Our target is the chemotaxis phosphatase CheX-like domain-containing protein from Pirellulaceae.

Target sequence: MTTASSSIPAEEVGSFFHNLLGLQIKAVDCDGEVAAAAVAVYNDGEGNPAGYIVTDVACAAILGAGLTQIPPGIVKDSIKDGKIAENLCENVGEVFNIAVNLLPSHQSRHFVLQGAEYDGSSELPSADKITLDQSFELDVQRYGKGKMRLIQC

Starting minibinder: MSREELRELVEKARELIDSVTPEDRRRFVGLMRKIIAEFKGLGLISDSFDKFAEAILDIPDTSEAYQDKLRRFVFHVEMRLR

Co-folded model of the target and the binder:
Amino acid sequence: MTTASSSIPAEEVGSFFHNLLGLQIKAVDCDGEVAAAAVAVYNDGEGNPAGYIVTDVACAAILGAGLTQIPPGIVKDSIKDGKIAENLCENVGEVFNIAVNLLPSHQSRHFVLQGAEYDGSSELPSADKITLDQSFELDVQRYGKGKMRLIQC
Amino acid sequence: MSREELRELVEKARELIDSVTPEDRRRFVGLMRKIIAEFKGLGLISDSFDKFAEAILDIPDTSEAYQDKLRRFVFHVEMRLR
Repeated sequence: MTTASSSIPAEEVGSFFHNLLGLQIKAVDCDGEVAAAAVAVYNDGEGNPAGYIVTDVACAAILGAGLTQIPPGIVKDSIKDGKIAENLCENVGEVFNIAVNLLPSHQSRHFVLQGAEYDGSSELPSADKITLDQSFELDVQRYGKGKMRLIQC
Repeated sequence: MSREELRELVEKARELIDSVTPEDRRRFVGLMRKIIAEFKGLGLISDSFDKFAEAILDIPDTSEAYQDKLRRFVFHVEMRLR
């Protein structure tokens, strides 16, 4: 509990997506579970999975639509369908290409996006390997609220 | 062009974001076009980035959204180059 381990201020997460999307964004820490509707996996400099970004359907759809300012109806449809609209997946992937910069990196841990899955099939690391596990609720201007979980091993 | 030289171009673009002079705006557009061309040459273009870049090239400098789109562009390319 007294270690100086890194943690990510919610304000930094909000500022990051504000800069990426050009939208007002409020990010707050949240304790609730984040359904694994989209999972991006990042490898460390040795090629091992060591970073993860997990979002629910709403968050993935919001960020994907926000990237190219697609009207919010696609987010509502994705939530109703319980899955990210197919035509948002490329945008969400580009968000994940950039969002690697949210994961704390250290001297030997340059994270590189391995890939992303949108069908809920991704395996998350076991709890004993996790060194950072933070969840956020993002309230995104025009698009609504969604949840994101950042995991580092 | 090398990635390091490209980072230098992006830094120059960042310095011009808040300029109000027409000359600096023209310089920024010139830098934007060069950065986009170099990204394409390095294979860093995605379909989403390509659509975003095309939209930026078409925006009139009198648009209310102009400055915000410049900031988004520079942030996006900075993050792709890190």

All the structures and effects we discuss come from computation, and none has been measured by experiment.

We begin with F75N. Phe75, in the binder's fourth helix, rests against the target's Phe16, Asn19 and Leu20. Relative to the starting design, the mutation is predicted to strongly disfavor complex formation. The variant cannot be placed reliably on the target, probably because a small polar amide is a poor substitute for a ring on this largely hydrophobic patch.

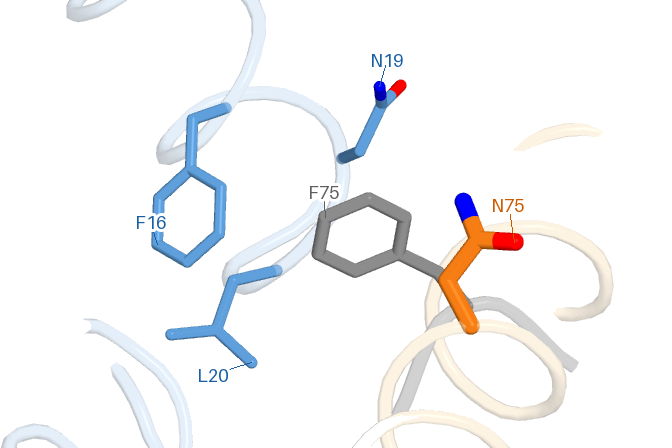
F75N laid onto the earlier design's pose, with the old side chain in gray, the new one in orange, and target Phe16, Asn19 and Leu20 in blue. Throughout, dashed lines are the polar contacts of just the one model drawn; the description keeps to bonds found in a majority of the models.

Next door is H76Y. The binder's His76 hydrogen-bonds to target Glu94 and lies against both that residue and Ile98. With tyrosine here, predicted binding rises. Tyr76 has the same partners, so the contacts alone don't explain the gain, though its larger ring may cover Ile98 better while still offering Glu94 a donor. We carry H76Y forward.

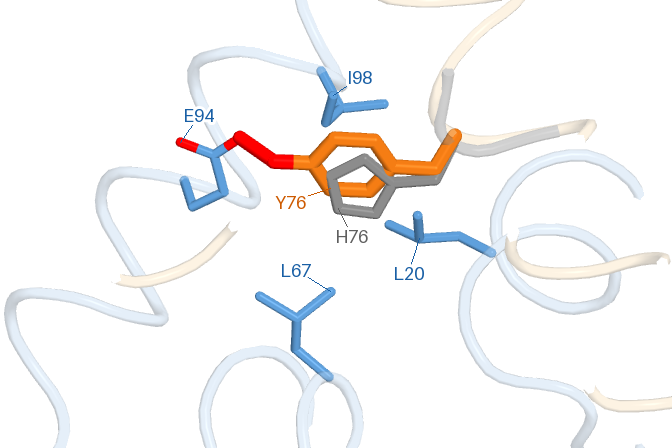
H76Y with target Leu20, Leu67, Glu94 and Ile98.

Now consider R72Y, a turn earlier in the same helix. Arg72 hydrogen-bonds to the target backbone at Leu20, Leu21 and Leu67, and leans on Leu21 and Gly22. In terms of predicted binding, this is a large step backward from the best design so far. No dependable complex emerges. Arginine can donate to several backbone carbonyls at once, which a tyrosine hydroxyl presumably cannot imitate.

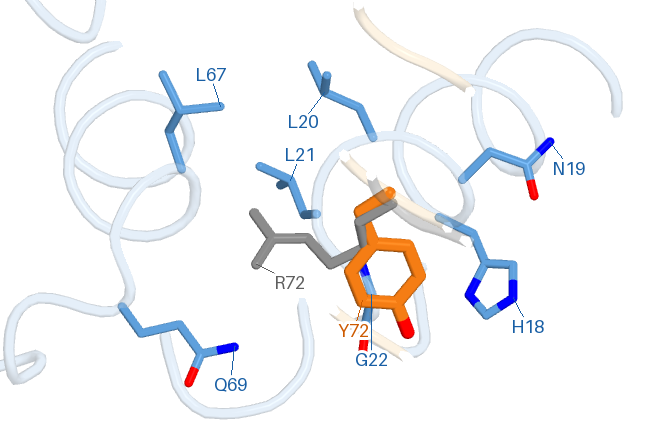
R72Y with target residues including Leu20, Leu21, Gly22 and Leu67.

F75N comes up again, this time with Tyr76 beside it. Phe75 still sits on the target's Phe16, Asn19 and Leu20. Relative to the best design so far, the mutation seems to strongly disfavor the modelled complex. The binder's placement is again uncertain, suggesting that the neighboring tyrosine cannot make up for the missing ring.

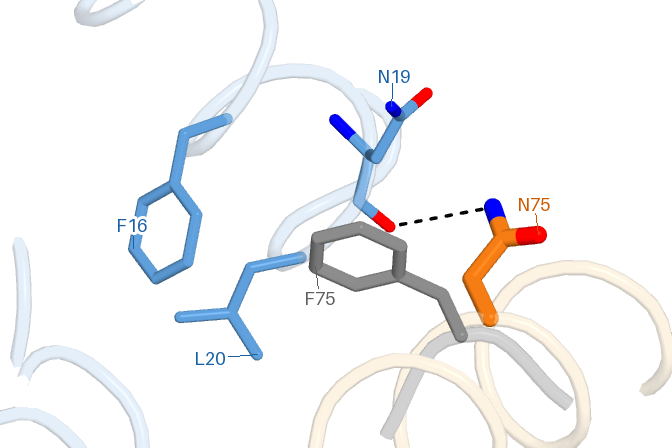
F75N with target Phe16, Asn19 and Leu20.

With R72I, we return to the arginine that bonds to the target backbone at Leu20, Leu21 and Leu67. Predicted binding drops. A complex still forms in the model, but Ile72 touches only the target's Gly22. A hydrocarbon side chain has no donors, so the lost hydrogen bonds are the likely cost.

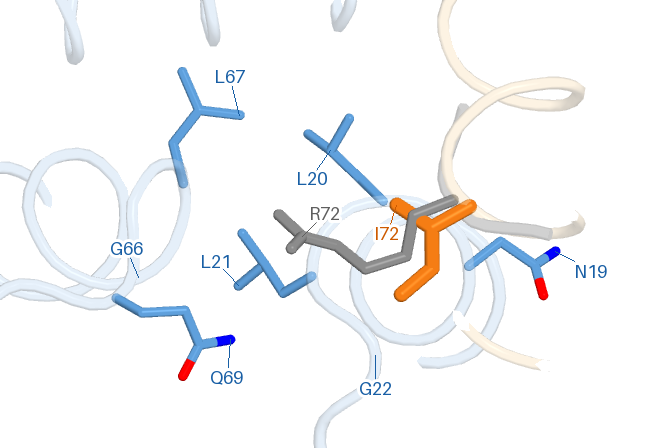
R72I with target residues including Leu20, Leu21, Gly22 and Leu67.

Let's cross to the binder's third helix for D47H. Asp47 puts its negative charge close to that of target Glu90. For computed binding, the mutation is neither a gain nor a loss. His47 removes the pairing of like charges and settles against Glu90, so perhaps that repulsion costs little to begin with. We keep the aspartate.

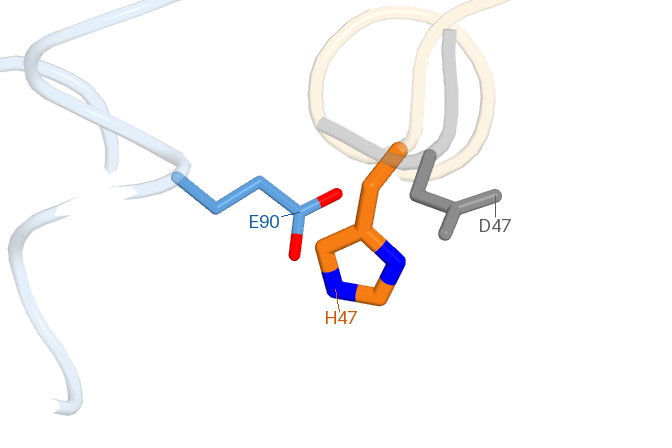
D47H with target Glu90.

F75Y adds a hydroxyl to the binder ring that meets the target's Phe16, Asn19 and Leu20. Compared with the best design so far, it is predicted to disfavor complex formation. Tyr75 keeps those contacts, and the binder's Tyr76 now reaches Leu20 too. The contacts leave the loss unexplained, but as with asparagine, a polar group may be unwelcome on this patch.

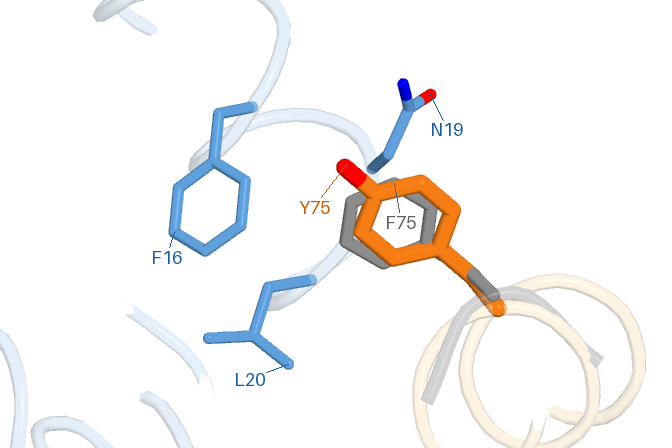
F75Y with target Phe16, Asn19 and Leu20.

One turn along, we have M79W. The binder's Met79 nestles among target Phe16, Ile98 and Asn101, with a backbone hydrogen bond to the last. Given tryptophan, expected binding falls. Trp79 retains all of this, but the binder's Arg82 loses touch with Asn101. A bulky, rigid indole may fit less comfortably than flexible methionine and displace the end of the chain.

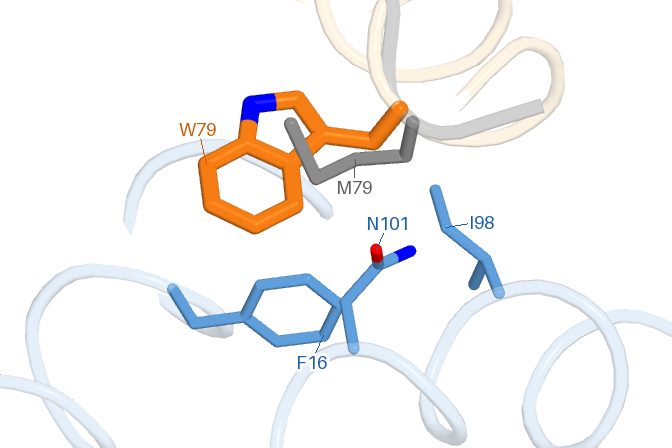
M79W with target Phe16, Ile98 and Asn101.

What about D68Q? Asp68, in the binder's fourth helix, has no persistent contact with the target. In predicted binding, this variant is an improvement over the best design so far. Gln68 makes no lasting contact either, but over in the third helix, the binder's Phe52 gains one with target Thr68. The effect looks indirect, perhaps a small shift in how the helices sit once the charge is gone. D68Q joins H76Y in the design.

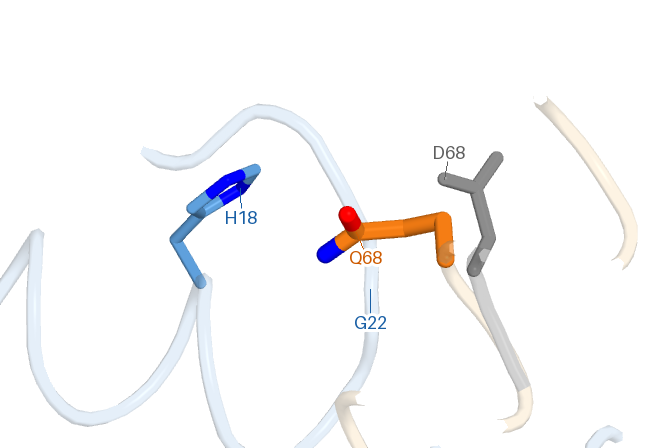
D68Q with target His18 and Gly22.

That brings us to F52L. The binder's Phe52 now lies across the target's Thr68 and Gln69. Leucine here is predicted to strongly disfavor complex formation. Leu52 only grazes target Leu67. Elsewhere, binder Asp47 meets Glu90 and Lys51 meets Thr68, while Arg82 loses a backbone hydrogen bond to target His106. Leucine probably lacks the ring's reach and flat face, leaving the binder to sit differently.

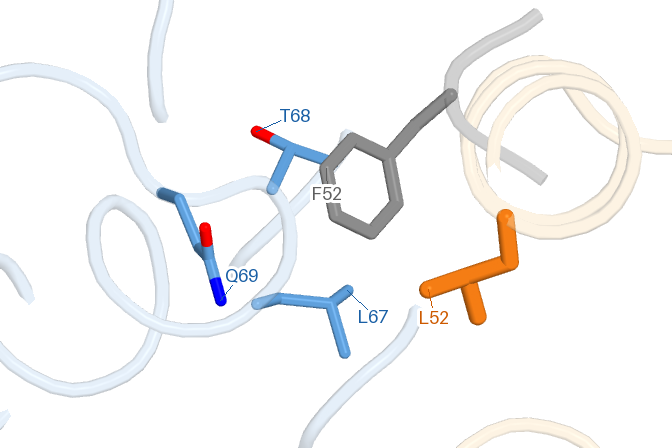
F52L with target Leu67, Thr68 and Gln69.

S46A takes us to the loop just before the binder's third helix, where Ser46 touches target Glu90. Predicted binding drops sharply. Ala46 contacts Glu94 instead, and Arg82 again loses its bond to the target's His106. Serines in such places often cap a helix, so the hydroxyl may help hold the local shape, though the contacts don't establish that.

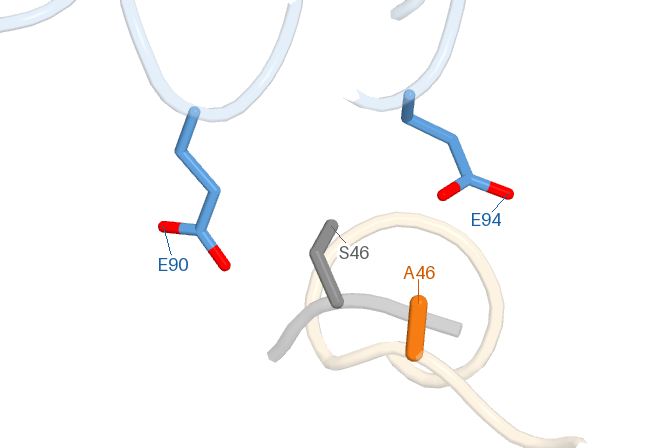
S46A with target Glu90 and Glu94.

Next is R72F. The binder's Arg72 still bonds to the target backbone at Leu20, Leu21 and Leu67, and its side chain runs along Leu20, Leu21 and Gly22. For modelled binding, phenylalanine is a major step backward, and no trustworthy arrangement of the complex is found. Taken with tyrosine and isoleucine, this suggests that the site needs arginine's donors and accommodates a rigid ring especially poorly.

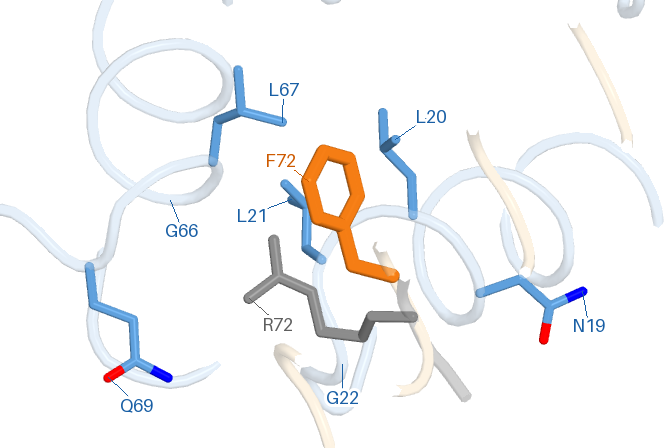
R72F with target residues including Leu20, Leu21, Gly22 and Leu67.

F52A trades the binder ring on the target's Thr68 and Gln69 for a methyl group. Against the best design so far, this seems to heavily disfavor the predicted complex. Ala52 has no lasting target contact. The binder's Arg72 also loses its bond to Leu21 and its contact with Gly22, and Arg80 parts from target Asn97. As with leucine, the changes spread, so Phe52 may brace the whole interface.

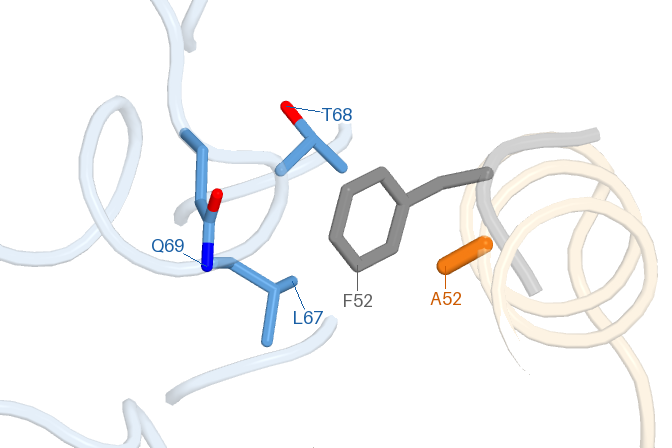
F52A with target Leu67, Thr68 and Gln69.

At the binder's C-terminus, we try R82V. Arg82 touches target Asn101 and makes a backbone hydrogen bond to His106. With valine, computed binding falls steeply. Val82 contacts Asn101, His106 and Gln107, but the hydrogen bond is gone, and the binder's Phe52 slips off target Thr68. The short, branched side chain may reposition the terminus, with new contacts that don't repay those losses.

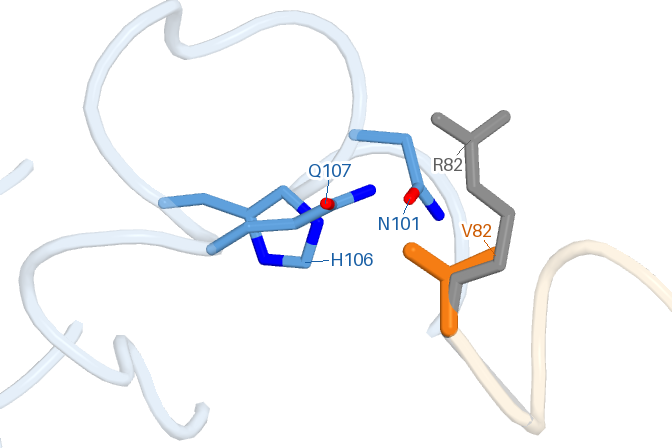
R82V with target Asn101, His106 and Gln107.

Back in the binder's third helix is S48N, where Ser48 hydrogen-bonds to target Asn91. In terms of predicted binding, this is a large improvement over the best design so far. Asn48 keeps the bond to Asn91, rests against target Glu90 and adds a backbone hydrogen bond to it. The longer polar side chain plausibly engages both residues while seating the start of the helix against the glutamate. We carry it forward with H76Y+D68Q.

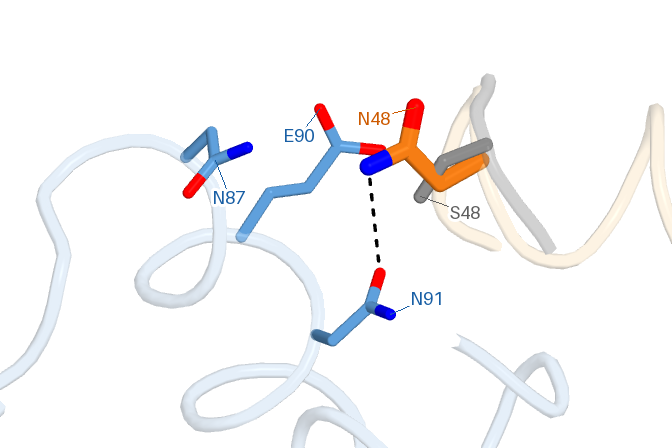
S48N with target Asn87, Glu90 and Asn91.

Its neighbor is the site of F49L. The binder's Phe49 makes a hydrophobic contact with target Leu67. The mutation is expected to strongly disfavor complex formation. Leu49 still touches Leu67 and also reaches Glu94, so the contacts don't account for the result. The ring may fill this space better, or support the binder's own fold.

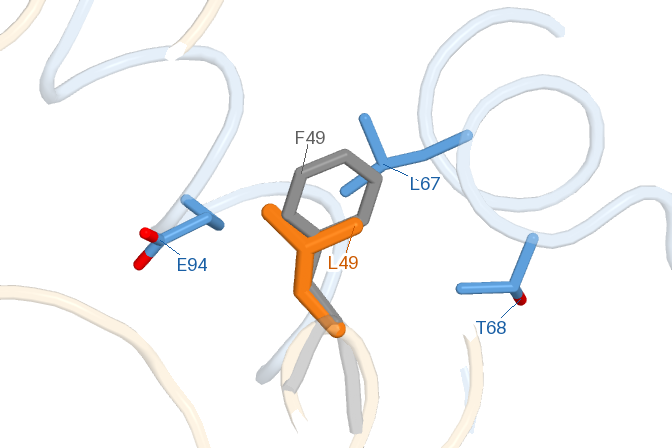
F49L with target Leu67, Thr68 and Glu94.

Now take D47P. In the best design so far, the binder's Asp47 makes a backbone hydrogen bond to target Glu90. Given proline, predicted binding drops a long way. Pro47 touches Glu90 without bonding to it. The binder's Asn48 loses its own backbone bond to Glu90, Ser46 loses its packing against Glu90 and Glu94, and both form hydrogen bonds to Glu94. Proline has no backbone NH to donate, which probably unsettles this network. Histidine, tolerated here in an earlier design, does have one.

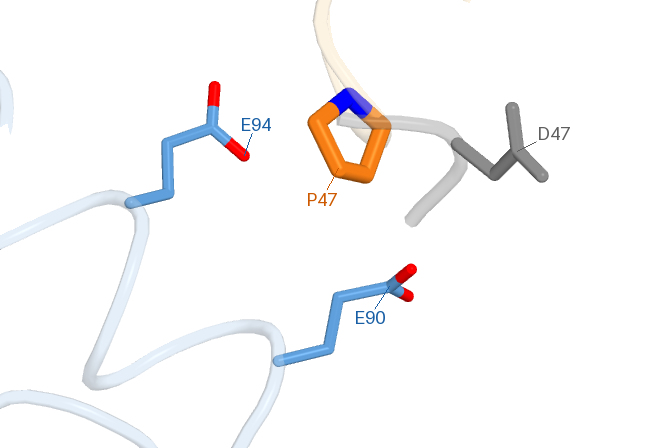
D47P with target Glu90 and Glu94.

In K69Y, we change a lysine in the binder's fourth helix that only brushes target Gln69. For predicted binding, this is a big step backward. Tyr69 finds no stable contact with the target. Some way off, binder Asp47 loses its backbone bond to Glu90, and Ser46 trades its packing against Glu90 and Glu94 for a hydrogen bond to Glu94. The ring may shift the binder's helices, but the contacts don't show how.

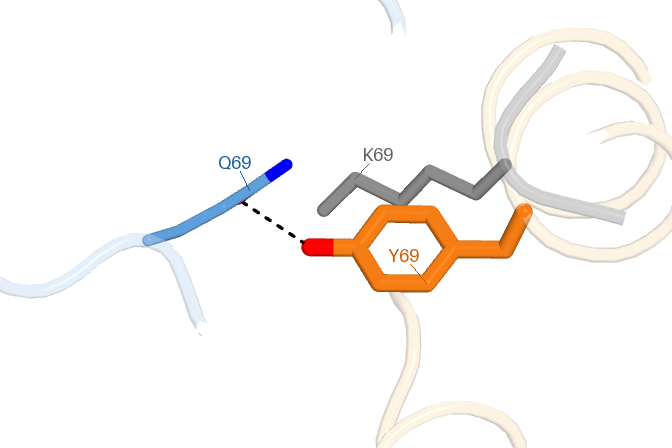
K69Y with target Gln69.

So the best design overall is H76Y+D68Q+S48N. It is predicted to bind far better than the starting design, and its interface is modelled with confidence.

Final sequence: MSREELRELVEKARELIDSVTPEDRRRFVGLMRKIIAEFKGLGLISDNFDKFAEAILDIPDTSEAYQQKLRRFVFYVEMRLR

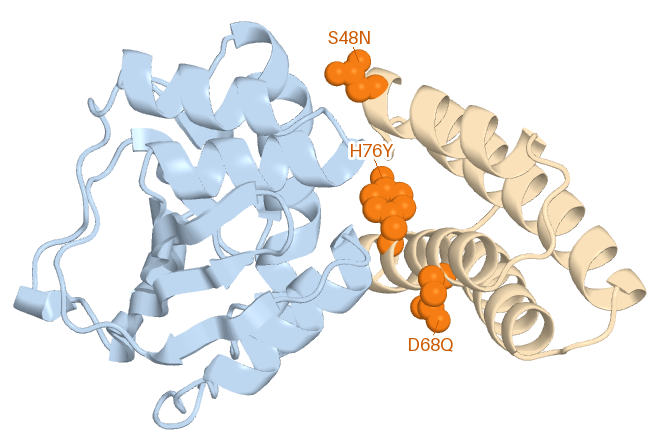
The final complex, with the target in pale blue, the binder in pale orange, and the side chains that differ from the start as orange spheres.

What, then, does this target want from a binder? Along the fourth helix, the predictions favor arginine at 72 to bond to the target backbone around Leu20 and Leu67, and phenylalanine at 75 to cover Phe16 and Leu20. They favor tyrosine over histidine at 76, against Glu94 and Ile98, and flexible methionine over tryptophan at 79. Arginine fares better than valine at the terminus, near His106.

Around the third helix, they favor a polar segment facing the target's Glu90 and Asn91, with serine at 46, a free backbone NH at 47 and asparagine at 48. Phenylalanines at 49 and 52 supply the packing against target Leu67, Thr68 and Gln69. At the binder's margin, neutral glutamine is preferred to aspartate at 68, and lysine to tyrosine at 69.

The predictions argue against shrinking those phenylalanines, adding polarity at 75, replacing Arg72 with a ring or a hydrocarbon, or putting proline at 47. Several variants gain contacts and still fare worse, so the favored changes are those that preserve the existing hydrogen bonds and aromatic packing and build on them.